Side-chain substitutions in a minibinder against a Bacillus ATPase

The starting design is a 77-residue minibinder that lies against its target, an ATPase from Bacillus sp. FJAT-27225, mainly through its fourth helix. All structures and binding effects described here are computed predictions, and none is a laboratory measurement.

Target sequence: MPESAPEFTITRTLNARRELVWRAWTEEKELADWLPSTPMESISFDVREGGRYRYTMVNNETGEEYPTGGVFLDVVPFERLVFTWGYPDAPIEDSPVVTLTLTALGDRTEMIFNLRGFAGHPGDRYVYDGWSDALDKIVKKYT

Starting binder sequence: MSREEIFDGVYDVVEEYPDEVKRDLKNPKNRKELYRRLQKKLKKRGVDITDDKEFSKMLWNALLLYQFNKFMEAVRQ

Predicted starting complex, target first:
């Protein structure tokens, strides 16, 4: 049997309705509040199936840039956002895929973040921890 | 050799030659020659991967991980 592709999942509960959480992922001004070291002017999100996005993280001490981007594969407002995550020019078929799922829990939201393409675990100080830290910024916005 | 062990080998090669990988992977005309050069380096290290589709995935992912790790090092200390 073939080996499973590496992946991990991070789940958070937010004290906000899905519509607010959705804006955190889809509106450029909202994205600027939580994407790490990312100038607002670098953020360009065309949030529709087949739309492209990019943002650039910056080392503020040296000016080194870390451009990131991809393509939205599926957009179901307030429920599900699927997009590739990688170098902006990477082929879709060669890129990791994020699946973001939002489920209403009354006035709160369960946010499930899945990344397919990398193994990850709490404490790895790399991909899992990096995303965990970023997602915690979103959670804190609505505490 | 597991897929994870092969990926670790690919990552090590990217970490040693990041500018070469960036330059040539981003230029489709250079990809085939890049794959052959890197696959030879990997084979000398006991890492045998010759499927170009799987190698392309691993190489792009390794380059992304390399960039992400450099960023994480910059932000955390």
């Amino acid at each position: 049997m073939p080996e499973s592709a590496p992946e991990f999942t991070i789940t958070r509960t937010l004290n906000a309705r899905r519509e607010l959480v959705w804006r955190a992922w889809t509106e450029e001004k909202e994205l600027a509040d939580w994407l790490p070291s990312t100038p607002m002017e670098s953020i360009s999100f065309d949030v529709r199936e087949g739309g492209r996005y990019r943002y650039t993280m910056v080392n503020n001490e040296t000016g080194e840039e870390y451009p990131t981007g991809g393509v939205f594969l599926d957009v179901v407002p307030f429920e599900r956002l699927v997009f590739t995550w990688g170098y902006p020019d990477a082929p879709i078929e060669d890129s990791p895929v994020v699946t973001l799922t939002l489920t209403a829990l009354g006035d709160r939201t369960e946010m499930i973040f899945n990344l397919r393409g990398f193994a990850g675990h709490p404490g790895d100080r790399y991909v899992y921890d990096g995303w965990s830290d970023a997602l915690d910024k979103i959670v804190k916005k609505y505490t | 050799m597991s897929r994870e062990e092969i990926f670790d080998g690919v990552y090590d090669v990217v970490e040693e030659y990041p500018d070469e990988v960036k330059r040539d992977l981003k230029n489709p005309k250079n990809r085939k020659e890049l794959y052959r050069r890197l696959q030879k380096k990997l084979k000398k290290r006991g890492v045998d991967i010759t499927d170009d589709k799987e190698f392309s995935k691993m190489l792009w992912n390794a380059l992304l991980l390399y960039q992400f790790n450099k960023f994480m090092e910059a932000v955390r200390q």

Near the beginning of helix 4, binder Ser56, Lys57 and Trp60 gather around target Asp94. In the middle, binder Leu64 and Phe68 rest on a largely nonpolar surface that includes target Trp85, Phe118 and Val127. Farther along, binder Phe71 meets target Pro36, Ser37, Met57 and Tyr66, and binder Arg76 sits near target Arg125. From helix 2, binder Lys26 reaches target Tyr87.

Substitutions are always in the binder. Each mutant is built on and compared with the baseline, the leading design at that point, which is initially the starting design.

1. For K70R+R76E, the predicted effect on binding is neutral. Binder Lys70 only grazes target Tyr66, whereas Arg70 forms a salt bridge with target Glu64. Binder Glu76 turns a like-charge encounter with target Arg125 into a salt bridge, but lies near the negative target Asp133. That repulsion may offset the gains, and neither substitution is kept.

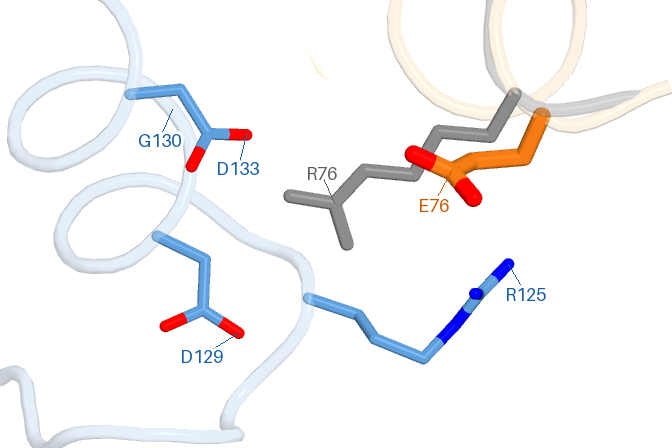
R76E is shown with target Arg125, Asp129, Gly130 and Asp133, with the old side chain in gray, the new one in orange and target residues in blue. Only one of the repeated predictions is pictured each time, with dashes for its possible hydrogen bonds; the text follows the consensus of the predictions, so the two can differ.

2. What S2G does to predicted binding is leave it as is. Binder position 2 lies in a loop at the start of the chain, and neither serine nor glycine holds a lasting contact with the target. There seems to be little to gain or lose here, and Ser2 stays.

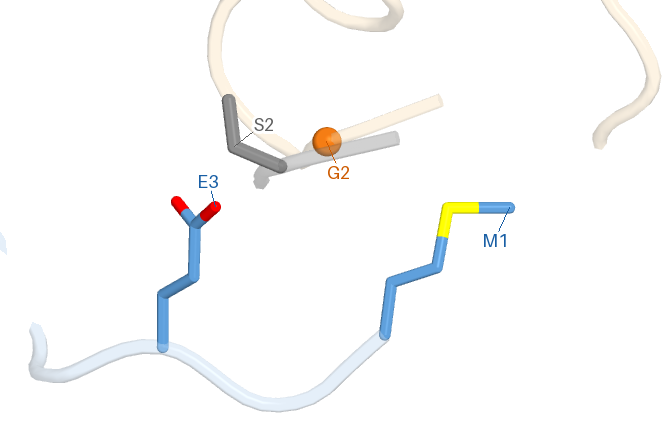
S2G is shown with target Met1 and Glu3.

3. Put simply, F68N is predicted to make the binder stick just as before. Binder Phe68 lies against target Trp85, Tyr126, Val127 and Gly130, while the small, polar asparagine only brushes Trp85, Tyr126 and Val127. Losing so much nonpolar contact would ordinarily be costly, so the contacts do not explain the result. The baseline keeps Phe68.

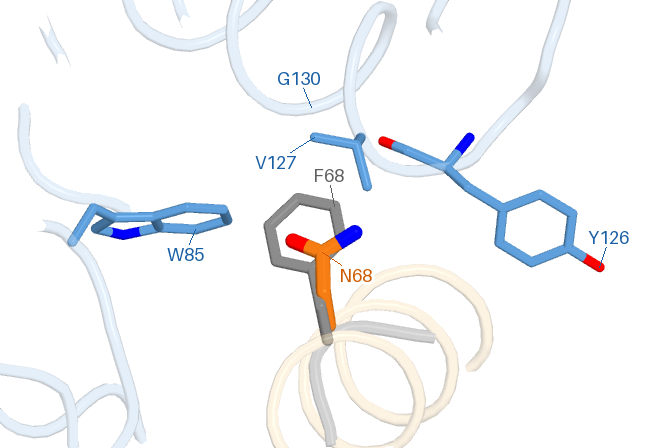
F68N is shown with target Trp85, Tyr126, Val127 and Gly130.

4. With L63Y+F68L+F71Y, predicted affinity decreases. Binder Tyr63 keeps the leucine's contact with target Tyr87. Binder Tyr71 gains a hydrogen bond to target Ser37 but loses Pro36, and binder Leu68 retains only target Trp85. Thinner packing at 68 is a tempting explanation, but asparagine was tolerated there, so no single substitution can be blamed. The set is discarded.

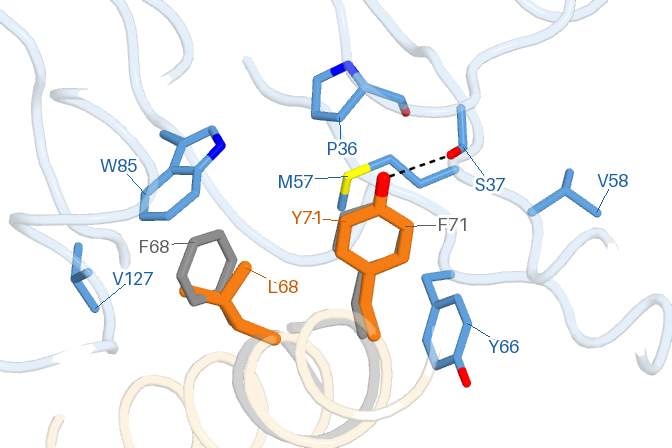
F71Y and F68L are shown with target Pro36, Ser37, Met57, Tyr66, Trp85 and Val127.

5. For K22W, the computed effect on binding is neutral. On helix 2, binder Lys22 scarcely reaches target Tyr87, and tryptophan settles against it. However, binder Lys26 loses that same tyrosine, and binder Gln67 loses its hydrogen bond to the backbone of target Pro67. With other contacts forming nearby, this looks like an even exchange, and Lys22 stays.

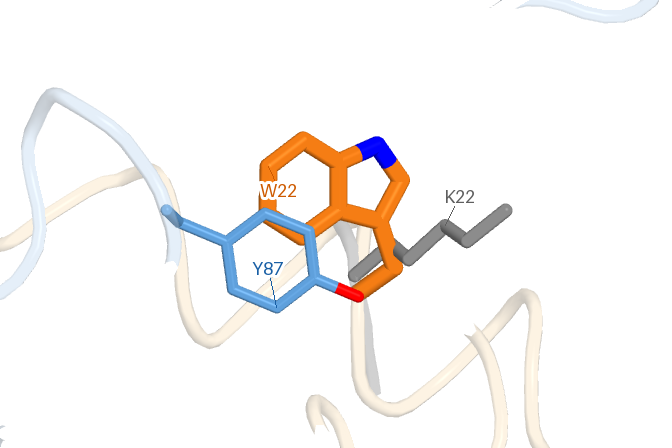
K22W is shown with target Tyr87.

6. What F68Y does to predicted binding is strengthen it. Binder Tyr68 keeps target Trp85, Tyr126 and Val127, gives up Gly130 and reaches Met57. Elsewhere, binder Lys70 forms a salt bridge with target Glu64. The hydroxyl has no evident hydrogen-bond partner, so the benefit may come from the longer side chain fitting this patch better. This mutant becomes the baseline.

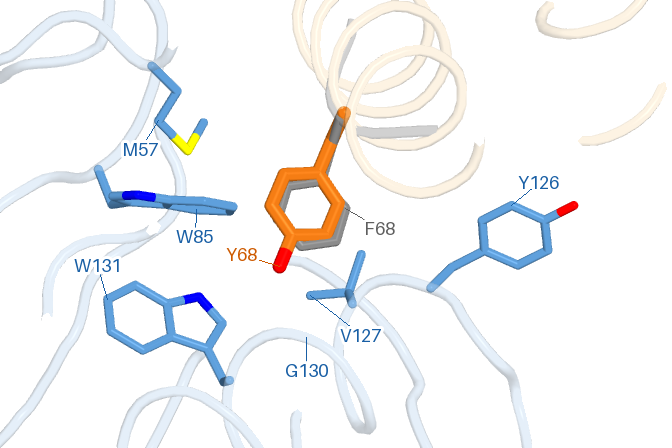
F68Y is shown with target Met57, Trp85, Tyr126, Val127, Gly130 and Trp131.

7. Put simply, W60Y+N61A is predicted to make the binder stick less tightly. Binder Trp60 spans target Tyr87, Ala90, Pro91 and Asp94, and the smaller tyrosine no longer reaches Tyr87. Binder Ala61 keeps target Phe118 but loses the asparagine's contact with Pro96. Both side chains shrink, which probably leaves this region less well covered. Neither is adopted.

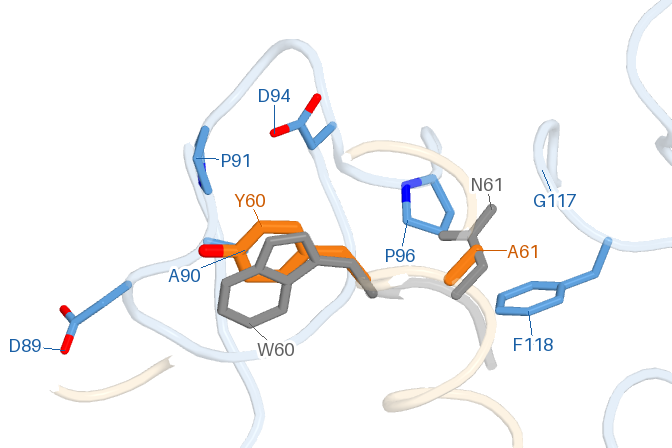
W60Y and N61A are shown with target residues including Ala90, Pro91, Asp94, Pro96 and Phe118.

8. With K26P+R76L, predicted affinity falls sharply. In the baseline, binder Lys26 touches target Tyr87 and binder Arg76 just skims target Arg125. The mutant cannot be placed on the target reliably, so its contacts are unknown. Proline lacks a backbone NH and may disturb helix 2, although its effect cannot be separated from the leucine's. The baseline stands.

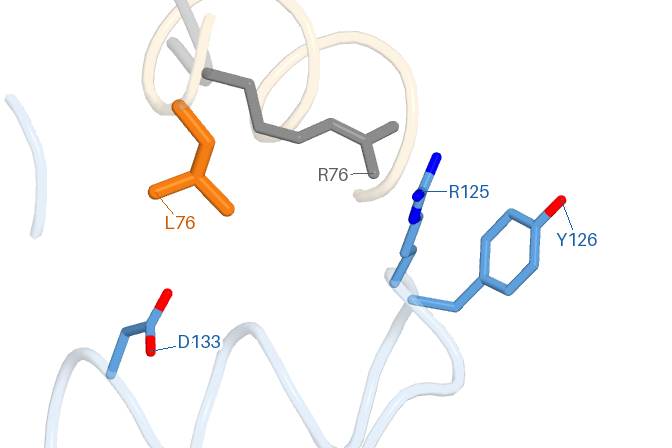
R76L is shown with target Arg125, Tyr126 and Asp133.

9. For L64F, the predicted effect on binding is favorable. Binder Leu64 sits mid-interface against target Trp85, Gly86, Pro96 and Phe118. Phenylalanine gives up Pro96 but adds Thr68 and Tyr87. A broad, flat ring plausibly fills this aromatic-lined space better than a branched chain does. L64F joins F68Y in the baseline.

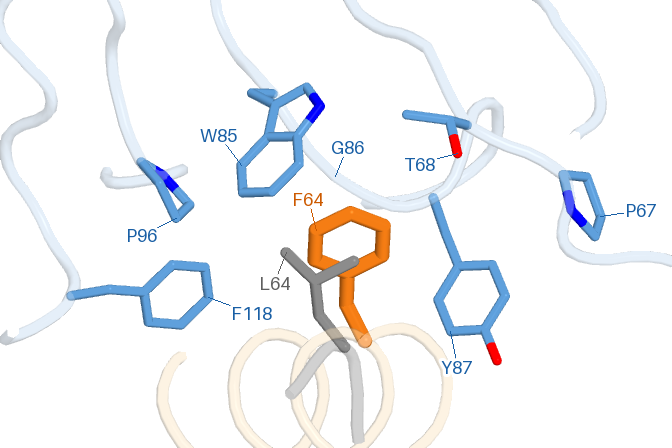
L64F is shown with target Thr68, Trp85, Gly86, Tyr87, Pro96 and Phe118.

10. What L65F does to predicted binding is weaken it. Binder Leu65 leans on target Phe118, and phenylalanine keeps that contact while adding target Val127. The extra contact does not account for a loss; perhaps the rigid ring fits awkwardly here. Leu65 is retained.

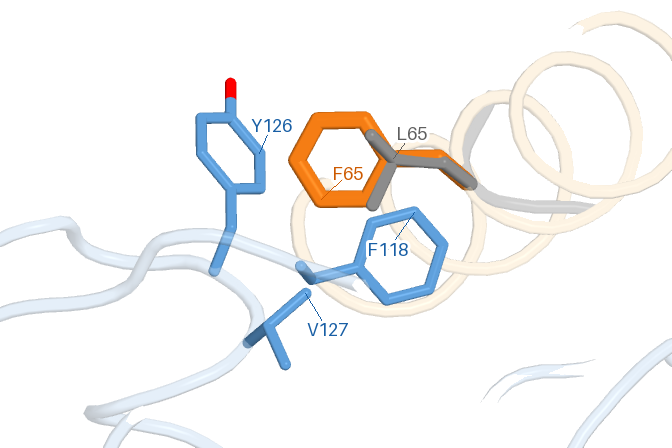
L65F is shown with target Phe118, Tyr126 and Val127.

11. Put simply, L65S is expected to loosen the binder's hold. Serine still touches target Phe118 but offers little nonpolar surface. Binder Met72 and Glu73 also lose their contacts with target Tyr126, including a hydrogen bond, although new contacts form elsewhere. Since both a larger and a smaller residue fare worse, position 65 seems suited to leucine's size and shape, and leucine stays.

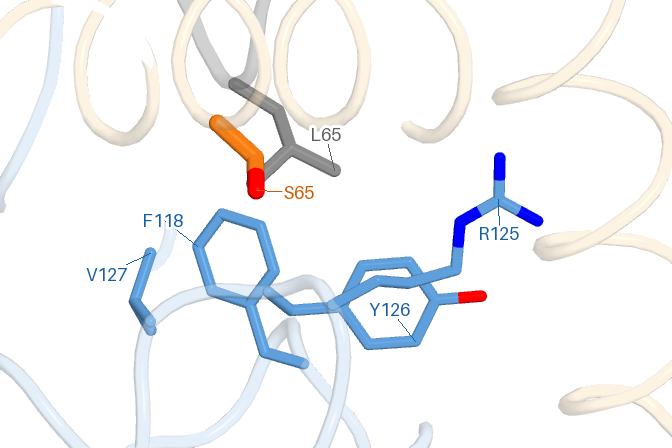
L65S is shown with target Phe118, Arg125, Tyr126 and Val127.

12. With L63Q+Y68W+N69M, affinity is predicted to decrease. Binder Gln63 adds a hydrogen bond to target Tyr87. Binder Trp68 keeps target Met57, Trp85 and Val127, reaches Gly130 and bonds to the backbone of Tyr126, which binder Met69 touches as the asparagine did. Meanwhile, binder Lys70 loses its salt bridge, and binder Lys26 and Met72 lose target Tyr87 and Tyr126, respectively. The local gains may come at their neighbors' expense, and the set is dropped.

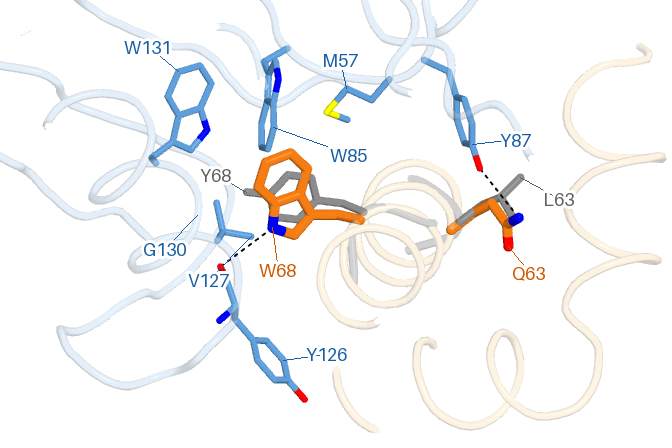
Y68W and L63Q are shown with target residues including Met57, Trp85, Tyr87, Tyr126 and Val127.

13. For R3Y+N61R, the computed effect on binding is favorable. On helix 1, binder Arg3 has no stable partner, whereas Tyr3 lies against target Met1 and Pro6. Binder Arg61 preserves the asparagine's contacts with target Pro96 and Phe118 and adds a hydrogen bond to the backbone of Asp94. Arginine suits such a site, with a long stem for packing and a tip that donates hydrogen bonds. Either substitution could supply the gain, and both enter the baseline.

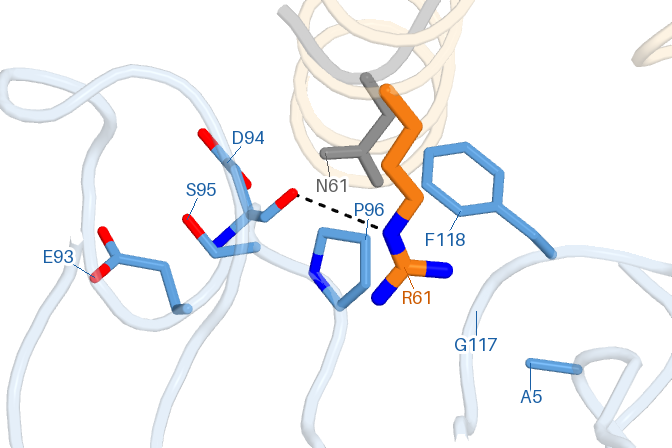
N61R is shown with target residues including Asp94, Ser95, Pro96 and Phe118.

14. What K57M+Q67F+F71Y does to predicted binding is strengthen it. Binder Met57 stays against target Asp94, as the lysine did, and adds a hydrogen bond through its own backbone. Binder Phe67 gives up the glutamine's hydrogen bonds to target Pro67 and Tyr87 and only brushes Tyr66 and Tyr87. Binder Tyr71 keeps the phenylalanine's contacts and forms a hydrogen bond to target Ser37. That bond may help, but it also appeared in the unfavorable mutant 4, so credit belongs to the set. All three are carried forward.

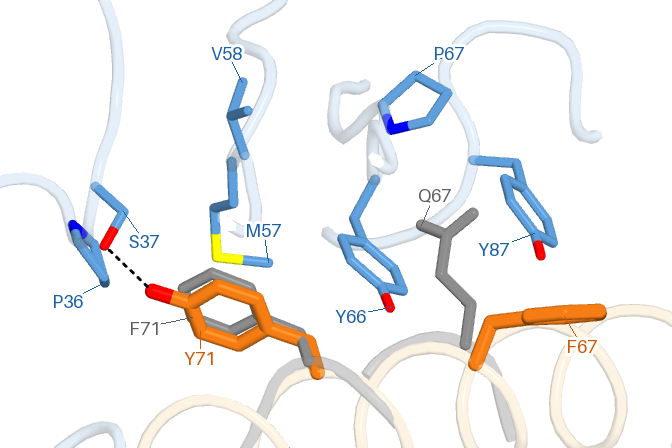
F71Y and Q67F are shown with target Pro36, Ser37, Met57, Tyr66, Pro67 and Tyr87.

15. Put simply, R76K is predicted to leave the binder sticking just as before. In this baseline, binder Arg76 rests against target Arg125 and bonds to its backbone. Lysine loses both interactions while remaining a positive charge beside another. Those interactions apparently contribute little, and Arg76 stays.

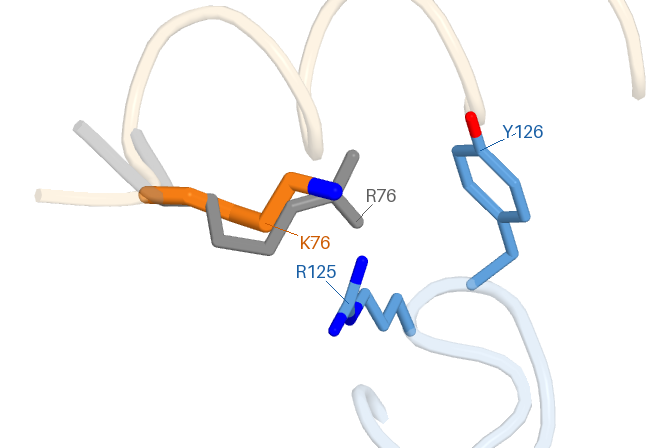
R76K is shown with target Arg125 and Tyr126.

16. With L63W+Y68N+M72F, predicted affinity drops steeply. Binder Trp63 touches target Tyr87, as leucine did. Binder Asn68 keeps target Trp85 but loses Met57 and Val127, and binder Phe72 keeps target Gly130 but loses Tyr126. Binder Lys26 and Trp60 also part from target Asp89. Asparagine at 68 was tolerated in mutant 3, but here it replaces the more favorable tyrosine and accompanies two bulky substitutions, so the damage may be shared. None is kept.

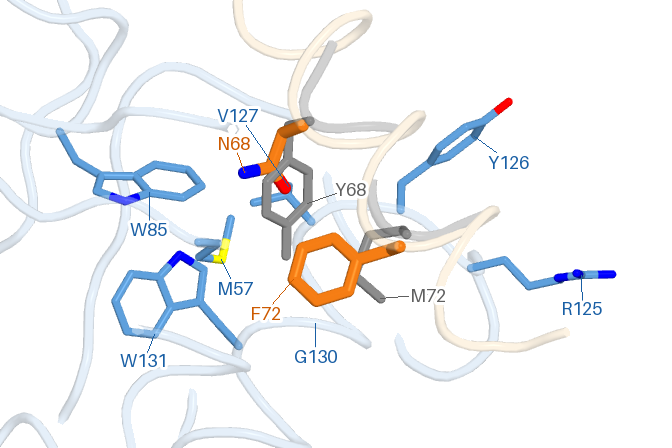
Y68N and M72F are shown with target residues including Met57, Trp85, Tyr126, Val127 and Gly130.

17. For R61Y+F64L+Y68I, the predicted effect on binding is strongly unfavorable. The substitutions remove binder Arg61 from target Asp94, and the rings of binder Phe64 and Tyr68 from around target Trp85. No dependable bound arrangement emerges, so new contacts cannot be described. Each replaced residue arrived in an improved mutant, and losing them together probably undermines the center of the interface. The baseline is unchanged.

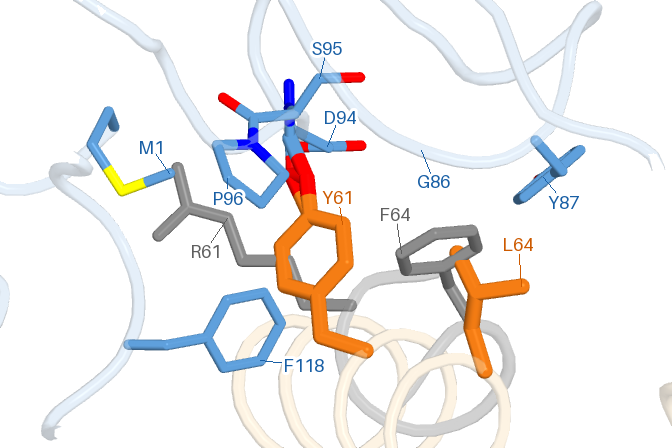
R61Y and F64L are shown with target residues including Gly86, Tyr87, Asp94, Pro96 and Phe118.

18. What K26E does to predicted binding is leave it essentially as is. Binder Lys26 touches target Tyr87 and forms a salt bridge with target Asp89. Glutamate holds neither contact, while binder Lys22 moves against Tyr87, perhaps compensating. The salt bridge seems dispensable, which suggests that mutant 8 suffered from more than the loss of lysine. Lys26 stays.

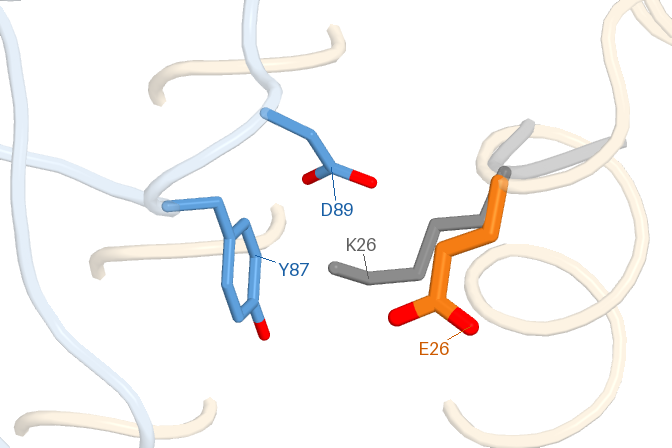
K26E is shown with target Tyr87 and Asp89.

The best design overall is mutant 14, which carries R3Y+K57M+N61R+L64F+Q67F+F68Y+F71Y. It is predicted to bind far better than the starting design, and its interface is modelled with confidence.

Final binder sequence: MSYEEIFDGVYDVVEEYPDEVKRDLKNPKNRKELYRRLQKKLKKRGVDITDDKEFSMMLWRALFLYFYNKYMEAVRQ

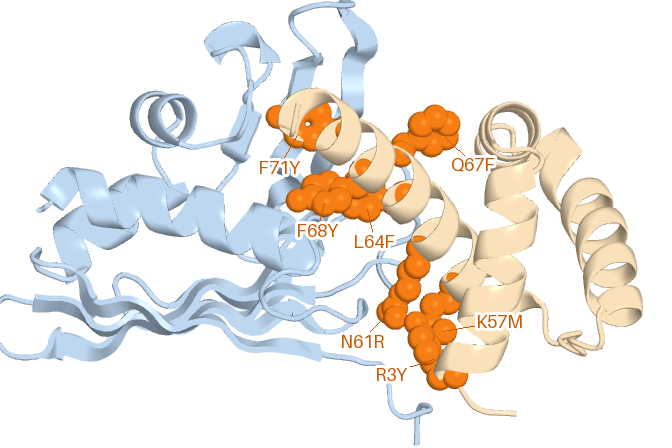
The final complex is shown with the target in pale blue, the binder in pale orange and the side chains that differ from the start as orange spheres.

For this target, the predictions favor a helix that lays aromatic side chains around target Trp85. The clearest preferences, each supported by a single substitution, are phenylalanine at binder position 64, tyrosine at 68 and the medium-sized, nonpolar leucine at 65 against target Phe118.

On either side, the evidence comes from combinations. The predictions favor keeping a broad tryptophan at binder position 60, between target Tyr87 and Asp94, with a long hydrogen-bond donor, arginine, at 61 and a tyrosine at 71 that reaches target Ser37. Binder Tyr3, Met57 and Phe67 belong to favorable sets, but their separate contributions are unknown. Peripheral charges at binder positions 26, 70 and 76 appear to matter less.

The predictions argue against phenylalanine or serine at binder position 65, shrinking 60 and 61 together, and replacing the residues at 61, 64 and 68 at once. Proline in helix 2 and substitutions at 63 also warrant caution, although they were tried only in combinations. An added contact or salt bridge is not enough to improve predicted binding, so each must be judged alongside what the rest of the interface gives up.